The surface this binder covers is a patch of exposed hydrophobic side chains, with a pair of histidines beside it and mostly acidic residues around its rim. It belongs to a Glc-family IIA component of the PTS system from Lactobacillales.

Target sequence: MGLFDFLKGKDKNSSQETKEGKVYSPVNGKLVAIDEVADPVFSQKMMGDGFAVIPTDGDIYSPVDGKVMSVFPTKHAVGIAMDNGVEVLVHMGLDTVELEGKPFTTTVTEGQEVTKDTKISTVDLEALAAAEKDNAMVVVFTNMDKVGSFDMIDSGSTVTAAGDIGSVTAK

The starting design is a 67-residue helical minibinder: MTKTEKFYISQKEREKNLEEEVDILEKQGDKSPRYKSLKRELYRTRDYIEFLSKLNPKMEKIYRENQ

Folding the sequences together gives this model.
């Protein structure tokens, strides 16, 4: 078996049933570790492990390749299922549920296949600021019983939408 | 039980308590800073509950089994 056969077989035969899933930044901004988020429920990982990005603009993309499982009625959050069984929620801003969807324009629907290049929302960051809301874009893995590991690049980095953050591996 | 599952149960109980207290205050026409704080806390608690339950329908089953 040659080198090309090995590489092709390894890529095609992700025999762990695609256990490793790539994770990307949903937005242009500054990467922060989940423990730096200004909401103790998120920062103490009560919602799961993850990260956040402090955005420079409001064009929000899927942080994973997968399928949209939910769009919240108040449009502040979107749920996405990865092929490896990890469930991802994107929570746009902190304490934004009470804004009843006004800052958010959802650009996906439930059941839609998405990639790192699929826009999921446009967020009016100026509206968040006027309402005195923290604009952190939070990404969490909500079914931690299915998560074996999450590895990410160092926090504090400037990141771009669809840029590499790391990977989450299913059990 | 996972940390997240335990948290879900606690938030369901918190929601019940907050709903009762907020309902009493609303029926009284209370608009105080305390009422406003409790109402915001209720919104926040409901958000956490919905956030955890949207992709993981097992959360409702786990809660019911721990009543």
């Amino acid at each position: 078996m040659g080198l090309f056969d090995f590489l092709k077989g390894k890529d095609k035969n992700s025999s762990q049933e695609t256990k490793e899933g790539k994770v990307y930044s949903p937005v242009n901004g500054k990467l922060v570790a989940i423990d730096e988020v200004a909401d103790p429920v998120f920062s103490q990982k009560m919602m799961g492990d993850g990260f956040a990005v402090i955005p420079t603009d409001g064009d929000i993309y899927s942080p994973v390749d997968g399928k949209v499982m939910s769009v919240f009625p108040t449009k502040h959050a979107v749920g996405i299922a990865m092929d490896n069984g990890v469930e991802v929620l994107v929570h746009m801003g902190l304490d934004t549920v009470e804004l009843e969807g006004k800052p958010f324009t959802t650009t996906v629907t439930e059941g839609q296949e998405v990639t790192k290049d699929t826009k999921i929302s446009t967020v009016d960051l100026e509206a968040l600021a006027a309402a005195e809301k923290d604009n952190a874009m939070v990404v969490v893995f909500t079914n931690m019983d299915k998560v074996g590991s999450f590895d990410m690049i160092d926090s504090g980095s400037t990141v771009t939408a669809a840029g590499d953050i790391g990977s989450v591996t299913a059990k | 039980m996972t940390k997240t599952e335990k948290f879900y149960i606690s938030q369901k109980e918190r929601e019940k308590n907050l709903e009762e207290e907020v309902d009493i205050l609303e029926k009284q026409g209370d608009k105080s800073p305390r009422y406003k704080s409790l109402k915001r806390e209720l919104y926040r608690t409901r958000d956490y509950i919905e956030f955890l339950s949207k992709l993981n329908p097992k959360m409702e089953k786990i809660y019911r089994e721990n009543q």

All structures and outcomes here are computed, so each change in binding is a prediction that has not been measured. Each mutant is compared with the baseline, meaning the best design so far.

T4N, in the binder's first helix, is predicted to be tolerated. Threonine hydrogen-bonds to the backbone of target M46, whereas asparagine only grazes target T142. Binder K3 also loses its hold on the target, while binder R40 and R44 settle against target D95, which may compensate. The baseline keeps T4.

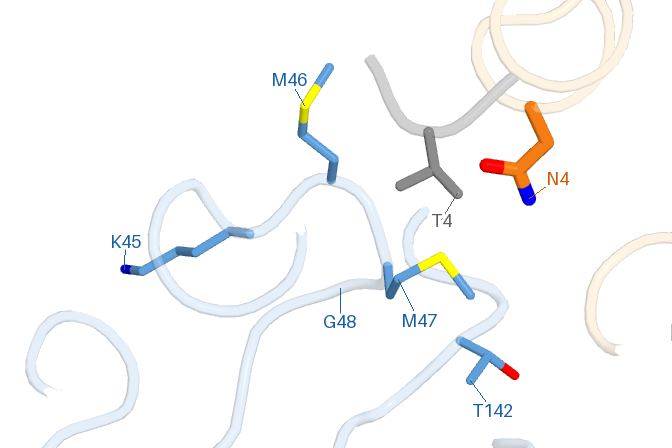
T4N near target M46, M47 and T142, with the old side chain gray, the new one orange and target residues blue. The close-ups each come from a single predicted structure, whose polar contacts are dashed; the text goes by what most predictions agree on, which may be fewer bonds.

Next door, K3L is predicted to be damaging. Leucine still rests against target M46 but cannot make lysine's hydrogen bond to the backbone of target Q44. Farther away, the salt bridge from binder K58 to target D145 also goes. It is unclear which change matters, and K3 stays.

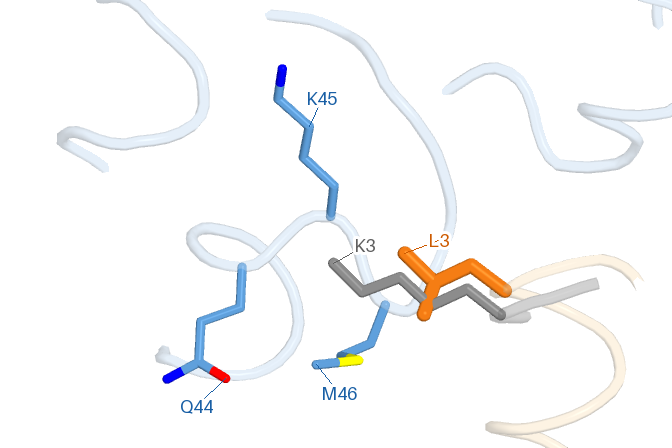
K3L beside target Q44, K45 and M46.

The swap L55M, in the loop after the binder's second helix, is predicted to be advantageous. Leucine lies against target M69, G79, E87 and L89; methionine gives up E87 and reaches T142. Its longer, unbranched side chain probably adapts better to this largely nonpolar patch, even though the K58 salt bridge is lost here too. M55 joins the baseline.

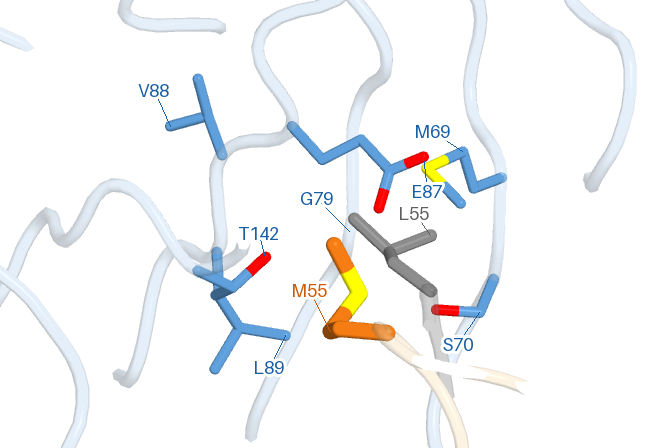
L55M among target M69, G79, E87, L89 and T142.

Together, Y43E and Y48W in the second helix are predicted to be severely damaging. Binder Y43 leans on target E98, while glutamate finds no lasting partner and brings negative charge to an acidic rim. Tryptophan at 48 keeps target V41 and M47 and adds F42, but loses tyrosine's hydrogen bond to target D39. Binder D47 also loses its bond to target H76. Either swap could be responsible, and neither is kept.

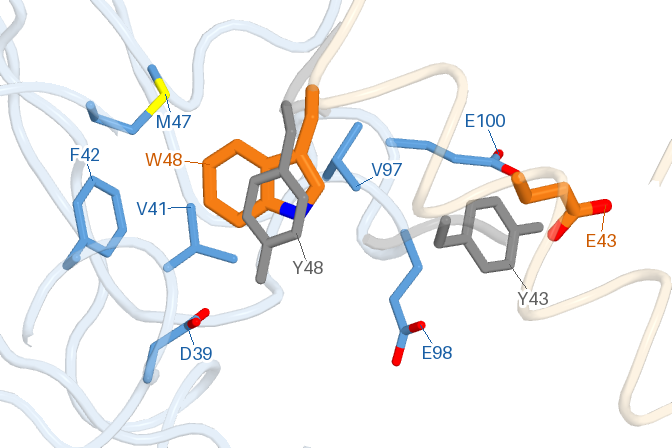
Y48W and Y43E with target D39, V41, F42, M47 and E98.

For R44Y, also in the second helix, the predicted effect is damaging. Arginine forms a salt bridge with target D95. Tyrosine touches target D95, V97 and E98 and hydrogen-bonds to E98 and K133, yet this broader contact apparently cannot replace the charge pair. R44 remains.

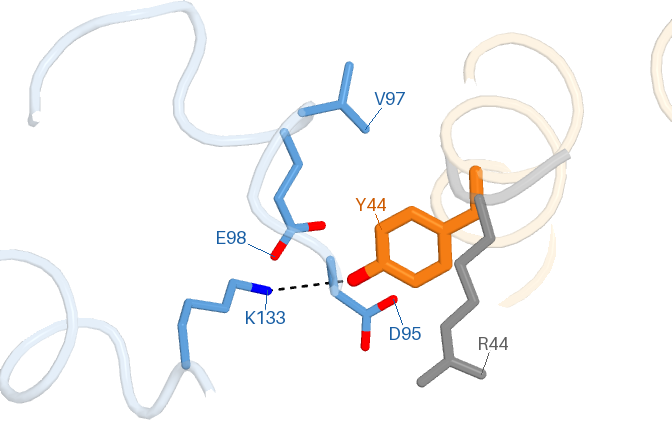
R44Y alongside target D95, V97, E98 and K133.

F51Y, toward the end of that helix, is likewise predicted to be damaging. Phenylalanine sits among target F42, M47, F72, L89, V140 and T142. Tyrosine hydrogen-bonds to target H76 and H91 but leaves F42, V140 and T142, and binder M55 comes off target L89. Accommodating a still larger ring may cost more than the new bonds return, so the baseline is unchanged.

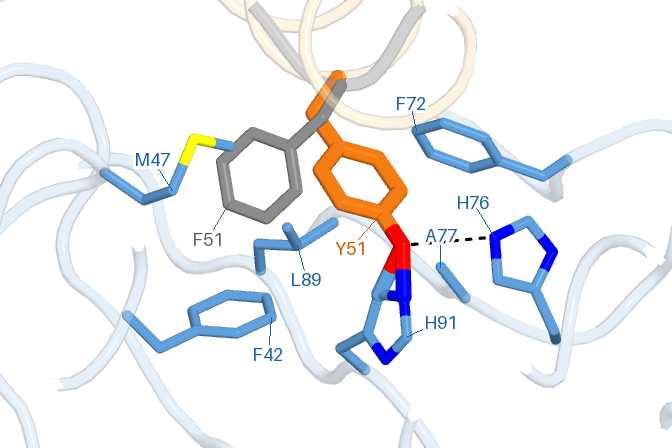
F51Y with target F42, M47, F72, H76, L89 and H91.

Back at binder position 44, R44H is predicted to be damaging. Histidine touches target D95 and E98, but it is shorter than arginine and mostly neutral, and the salt bridge disappears. As with tyrosine, the missing positive charge is the likely cause. The swap is dropped.

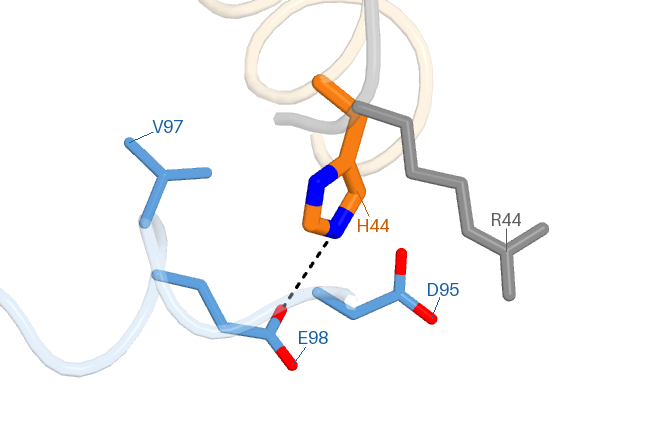
R44H near target D95, V97 and E98.

In the binder's loop, K54R is predicted to be advantageous. Lysine touches only target F72. Arginine keeps that contact, extends to target P73 and hydrogen-bonds to target S70. The charge is the same, so the gain plausibly comes from the flat guanidinium group, which can lie against a surface while donating hydrogen bonds. R54 is carried forward.

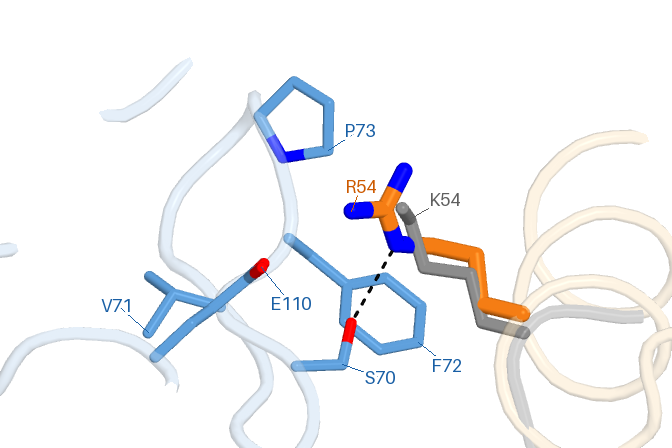
K54R beside target S70, F72 and P73.

With F51S, the predicted change is advantageous. Serine gives up the ring's contacts with target F42, M47, L89, V140 and T142 and touches only F72, while binder M55 gains target E87 and V88. Shedding so much hydrophobic contact would usually hurt, and the contacts do not fully explain the result. One reading, consistent with F51Y, is that a bulky residue here keeps its neighbours from seating well. The baseline now has S51.

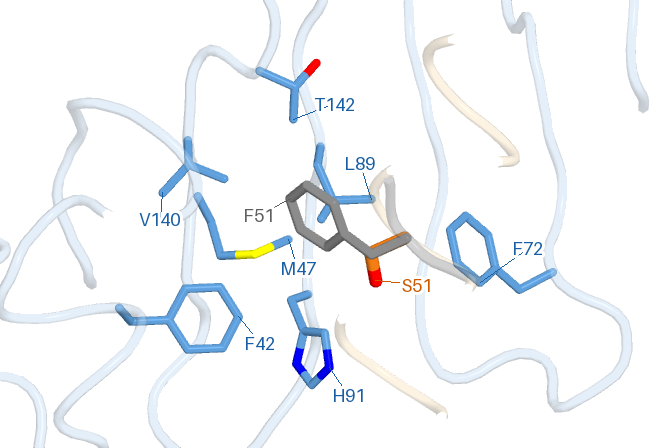
F51S with target F42, M47, F72, L89, V140 and T142.

D47A, in the binder's second helix, is predicted to be damaging. Aspartate hydrogen-bonds to target H76 and H91, whereas alanine retains only the contact with target V97. Binder Y48 also loses contact with target M47. The histidines probably need a polar partner that a methyl group cannot supply, and D47 stays.

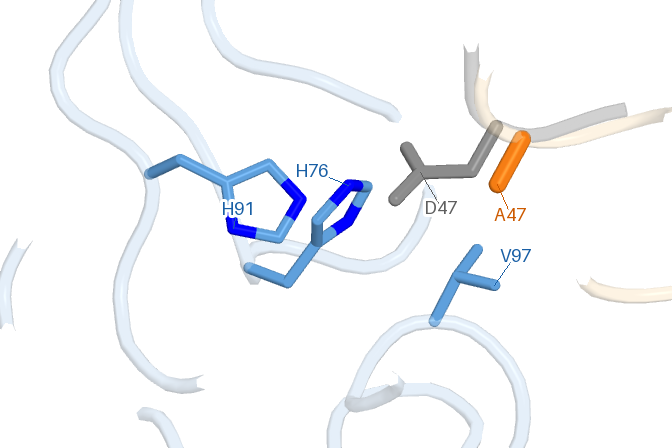
D47A facing target H76, H91 and V97.

Combining F7L in the first helix with R44M in the second is predicted to be highly damaging. Binder F7 covers target V41, M46 and M47, and leucine misses M47. Methionine at 44 touches target D95 without a salt bridge, and binder R40 loses its own bridge to target E98. The result fits the earlier swaps at 44, but the blame cannot be divided. Both swaps are discarded.

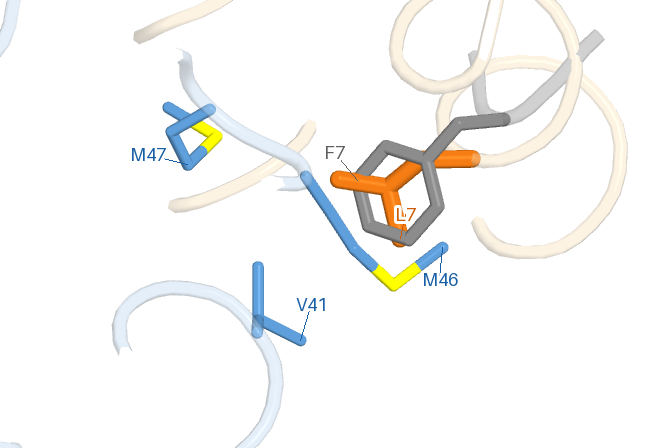
F7L against target V41, M46 and M47.

On its own, F7I is predicted to be damaging. Isoleucine merely brushes target M46 and loses V41 and M47. Binder R44 gains a salt bridge to target D39, but the R40 bridge and the hydrogen bond from binder Y48 to D39 both break. Being hydrophobic seems insufficient here without the ring's reach and breadth. The baseline keeps F7.

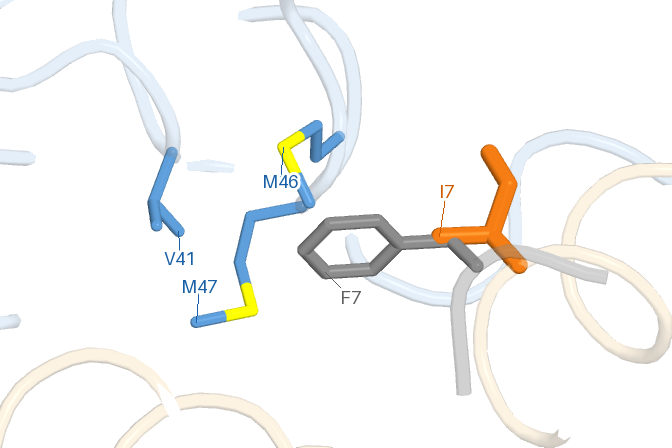
F7I near target V41, M46 and M47.

The pair E50D and S51G, at the end of the second helix, is predicted to be advantageous. The shorter aspartate still contacts target F72, and glycine makes only glancing contact with target M47, F72, L89 and T142. In the first helix, binder K3 regains its hydrogen bond to target Q44 and binder T4 meets target M47. Smaller side chains may let the binder sit closer, although neither swap can be credited alone. Both enter the baseline.

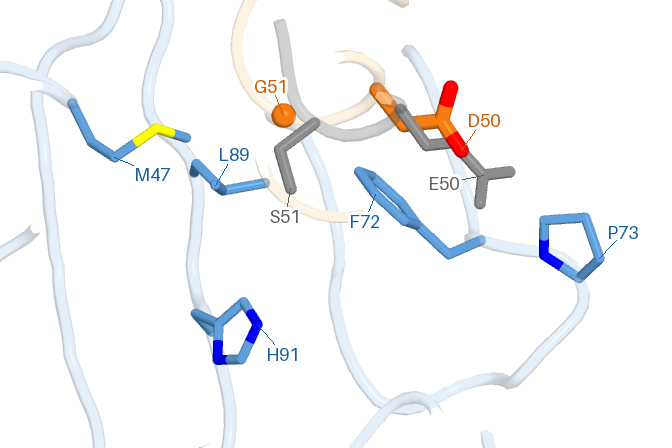
S51G and E50D with target M47, F72, L89 and H91.

F7K is predicted to be strongly damaging. Lysine leaves the patch formed by target V41, M46 and M47, only skimming K45 and M46. The binder shifts on the target, and its K3 and T4 lose their contacts. A charged, flexible chain is presumably a poor cover for this nonpolar surface, which supports the idea that F7 anchors the first helix. It is retained.

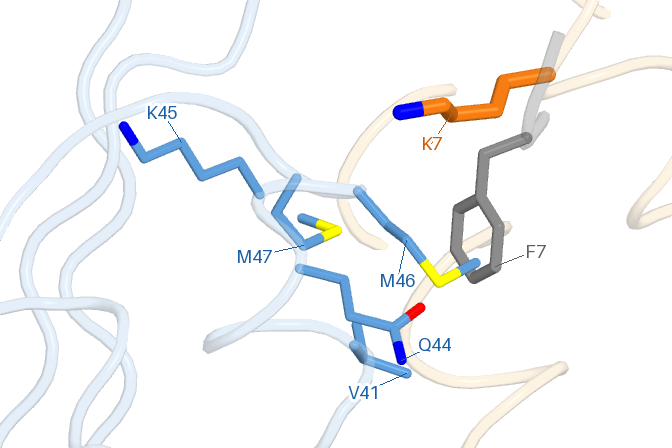
F7K by target V41, K45, M46 and M47.

At binder position 47, D47S is predicted to be damaging. Serine keeps the hydrogen bond to target H76 and the contact with target V97, but the bond to H91 is gone. Taken with D47A, this suggests that the site needs a carboxylate able to engage both histidines. The baseline keeps its aspartate.

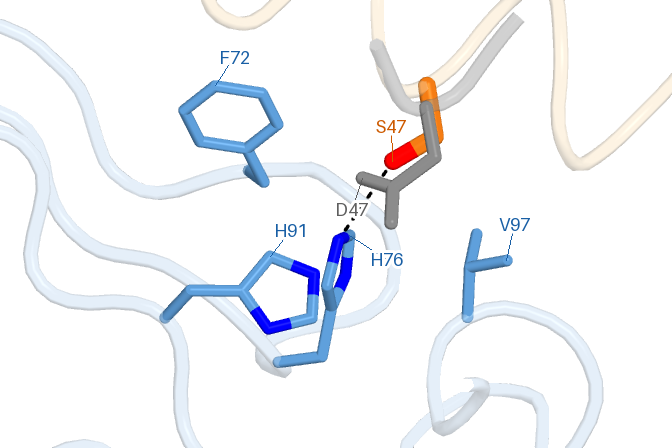
D47S next to target H76, H91 and V97.

K3N is predicted to be tolerated. Asparagine holds neither the backbone of target Q44 nor target M46, and the binder's K58 salt bridge lapses. Since K3L loses those same polar links, they are unlikely to explain its penalty, which the contacts leave unresolved. With no gain, K3 stays.

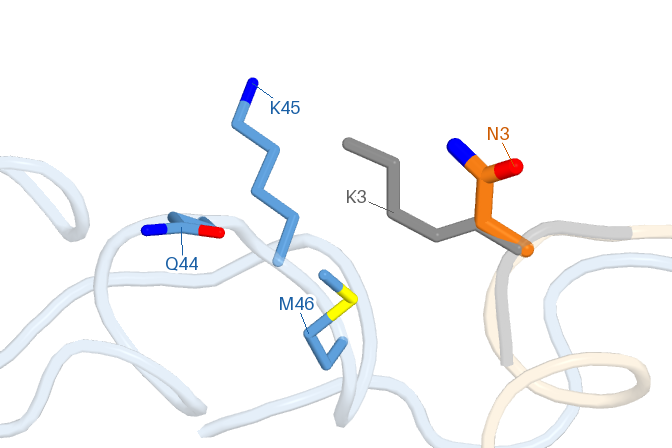
K3N near target Q44, K45 and M46.

The best design overall carries E50D, F51G, K54R and L55M. It is predicted to bind far better than the starting design, and its modelled interface is a confident one.

Final sequence: MTKTEKFYISQKEREKNLEEEVDILEKQGDKSPRYKSLKRELYRTRDYIDGLSRMNPKMEKIYRENQ

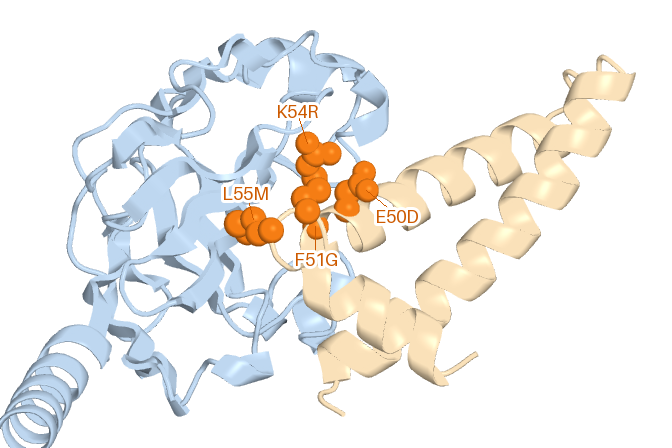
The whole final complex, with the target pale blue, the binder pale orange and the side chains that differ from the start as orange spheres.

For this target, the predictions favor a binder with phenylalanine at 7 over target V41, M46 and M47, arginine at 44 paired with target D95, and aspartate at 47 bridging target H76 and H91. Around the end of the second helix they favor a small residue at binder position 51, arginine at 54 reaching target S70 and F72, and a flexible methionine at 55 against target M69 and G79. Aspartate at 50 and the tyrosines at 43 and 48 are reasonable to keep, though each is examined only in a double mutant. Binder positions 3 and 4 each accept asparagine, so their hydrogen bonds to the target backbone look dispensable.

The predictions argue against leucine at binder position 3, isoleucine or lysine at 7, uncharged residues at 44 or 47, and an aromatic ring at 51, even where the side chain in question touches more of the target.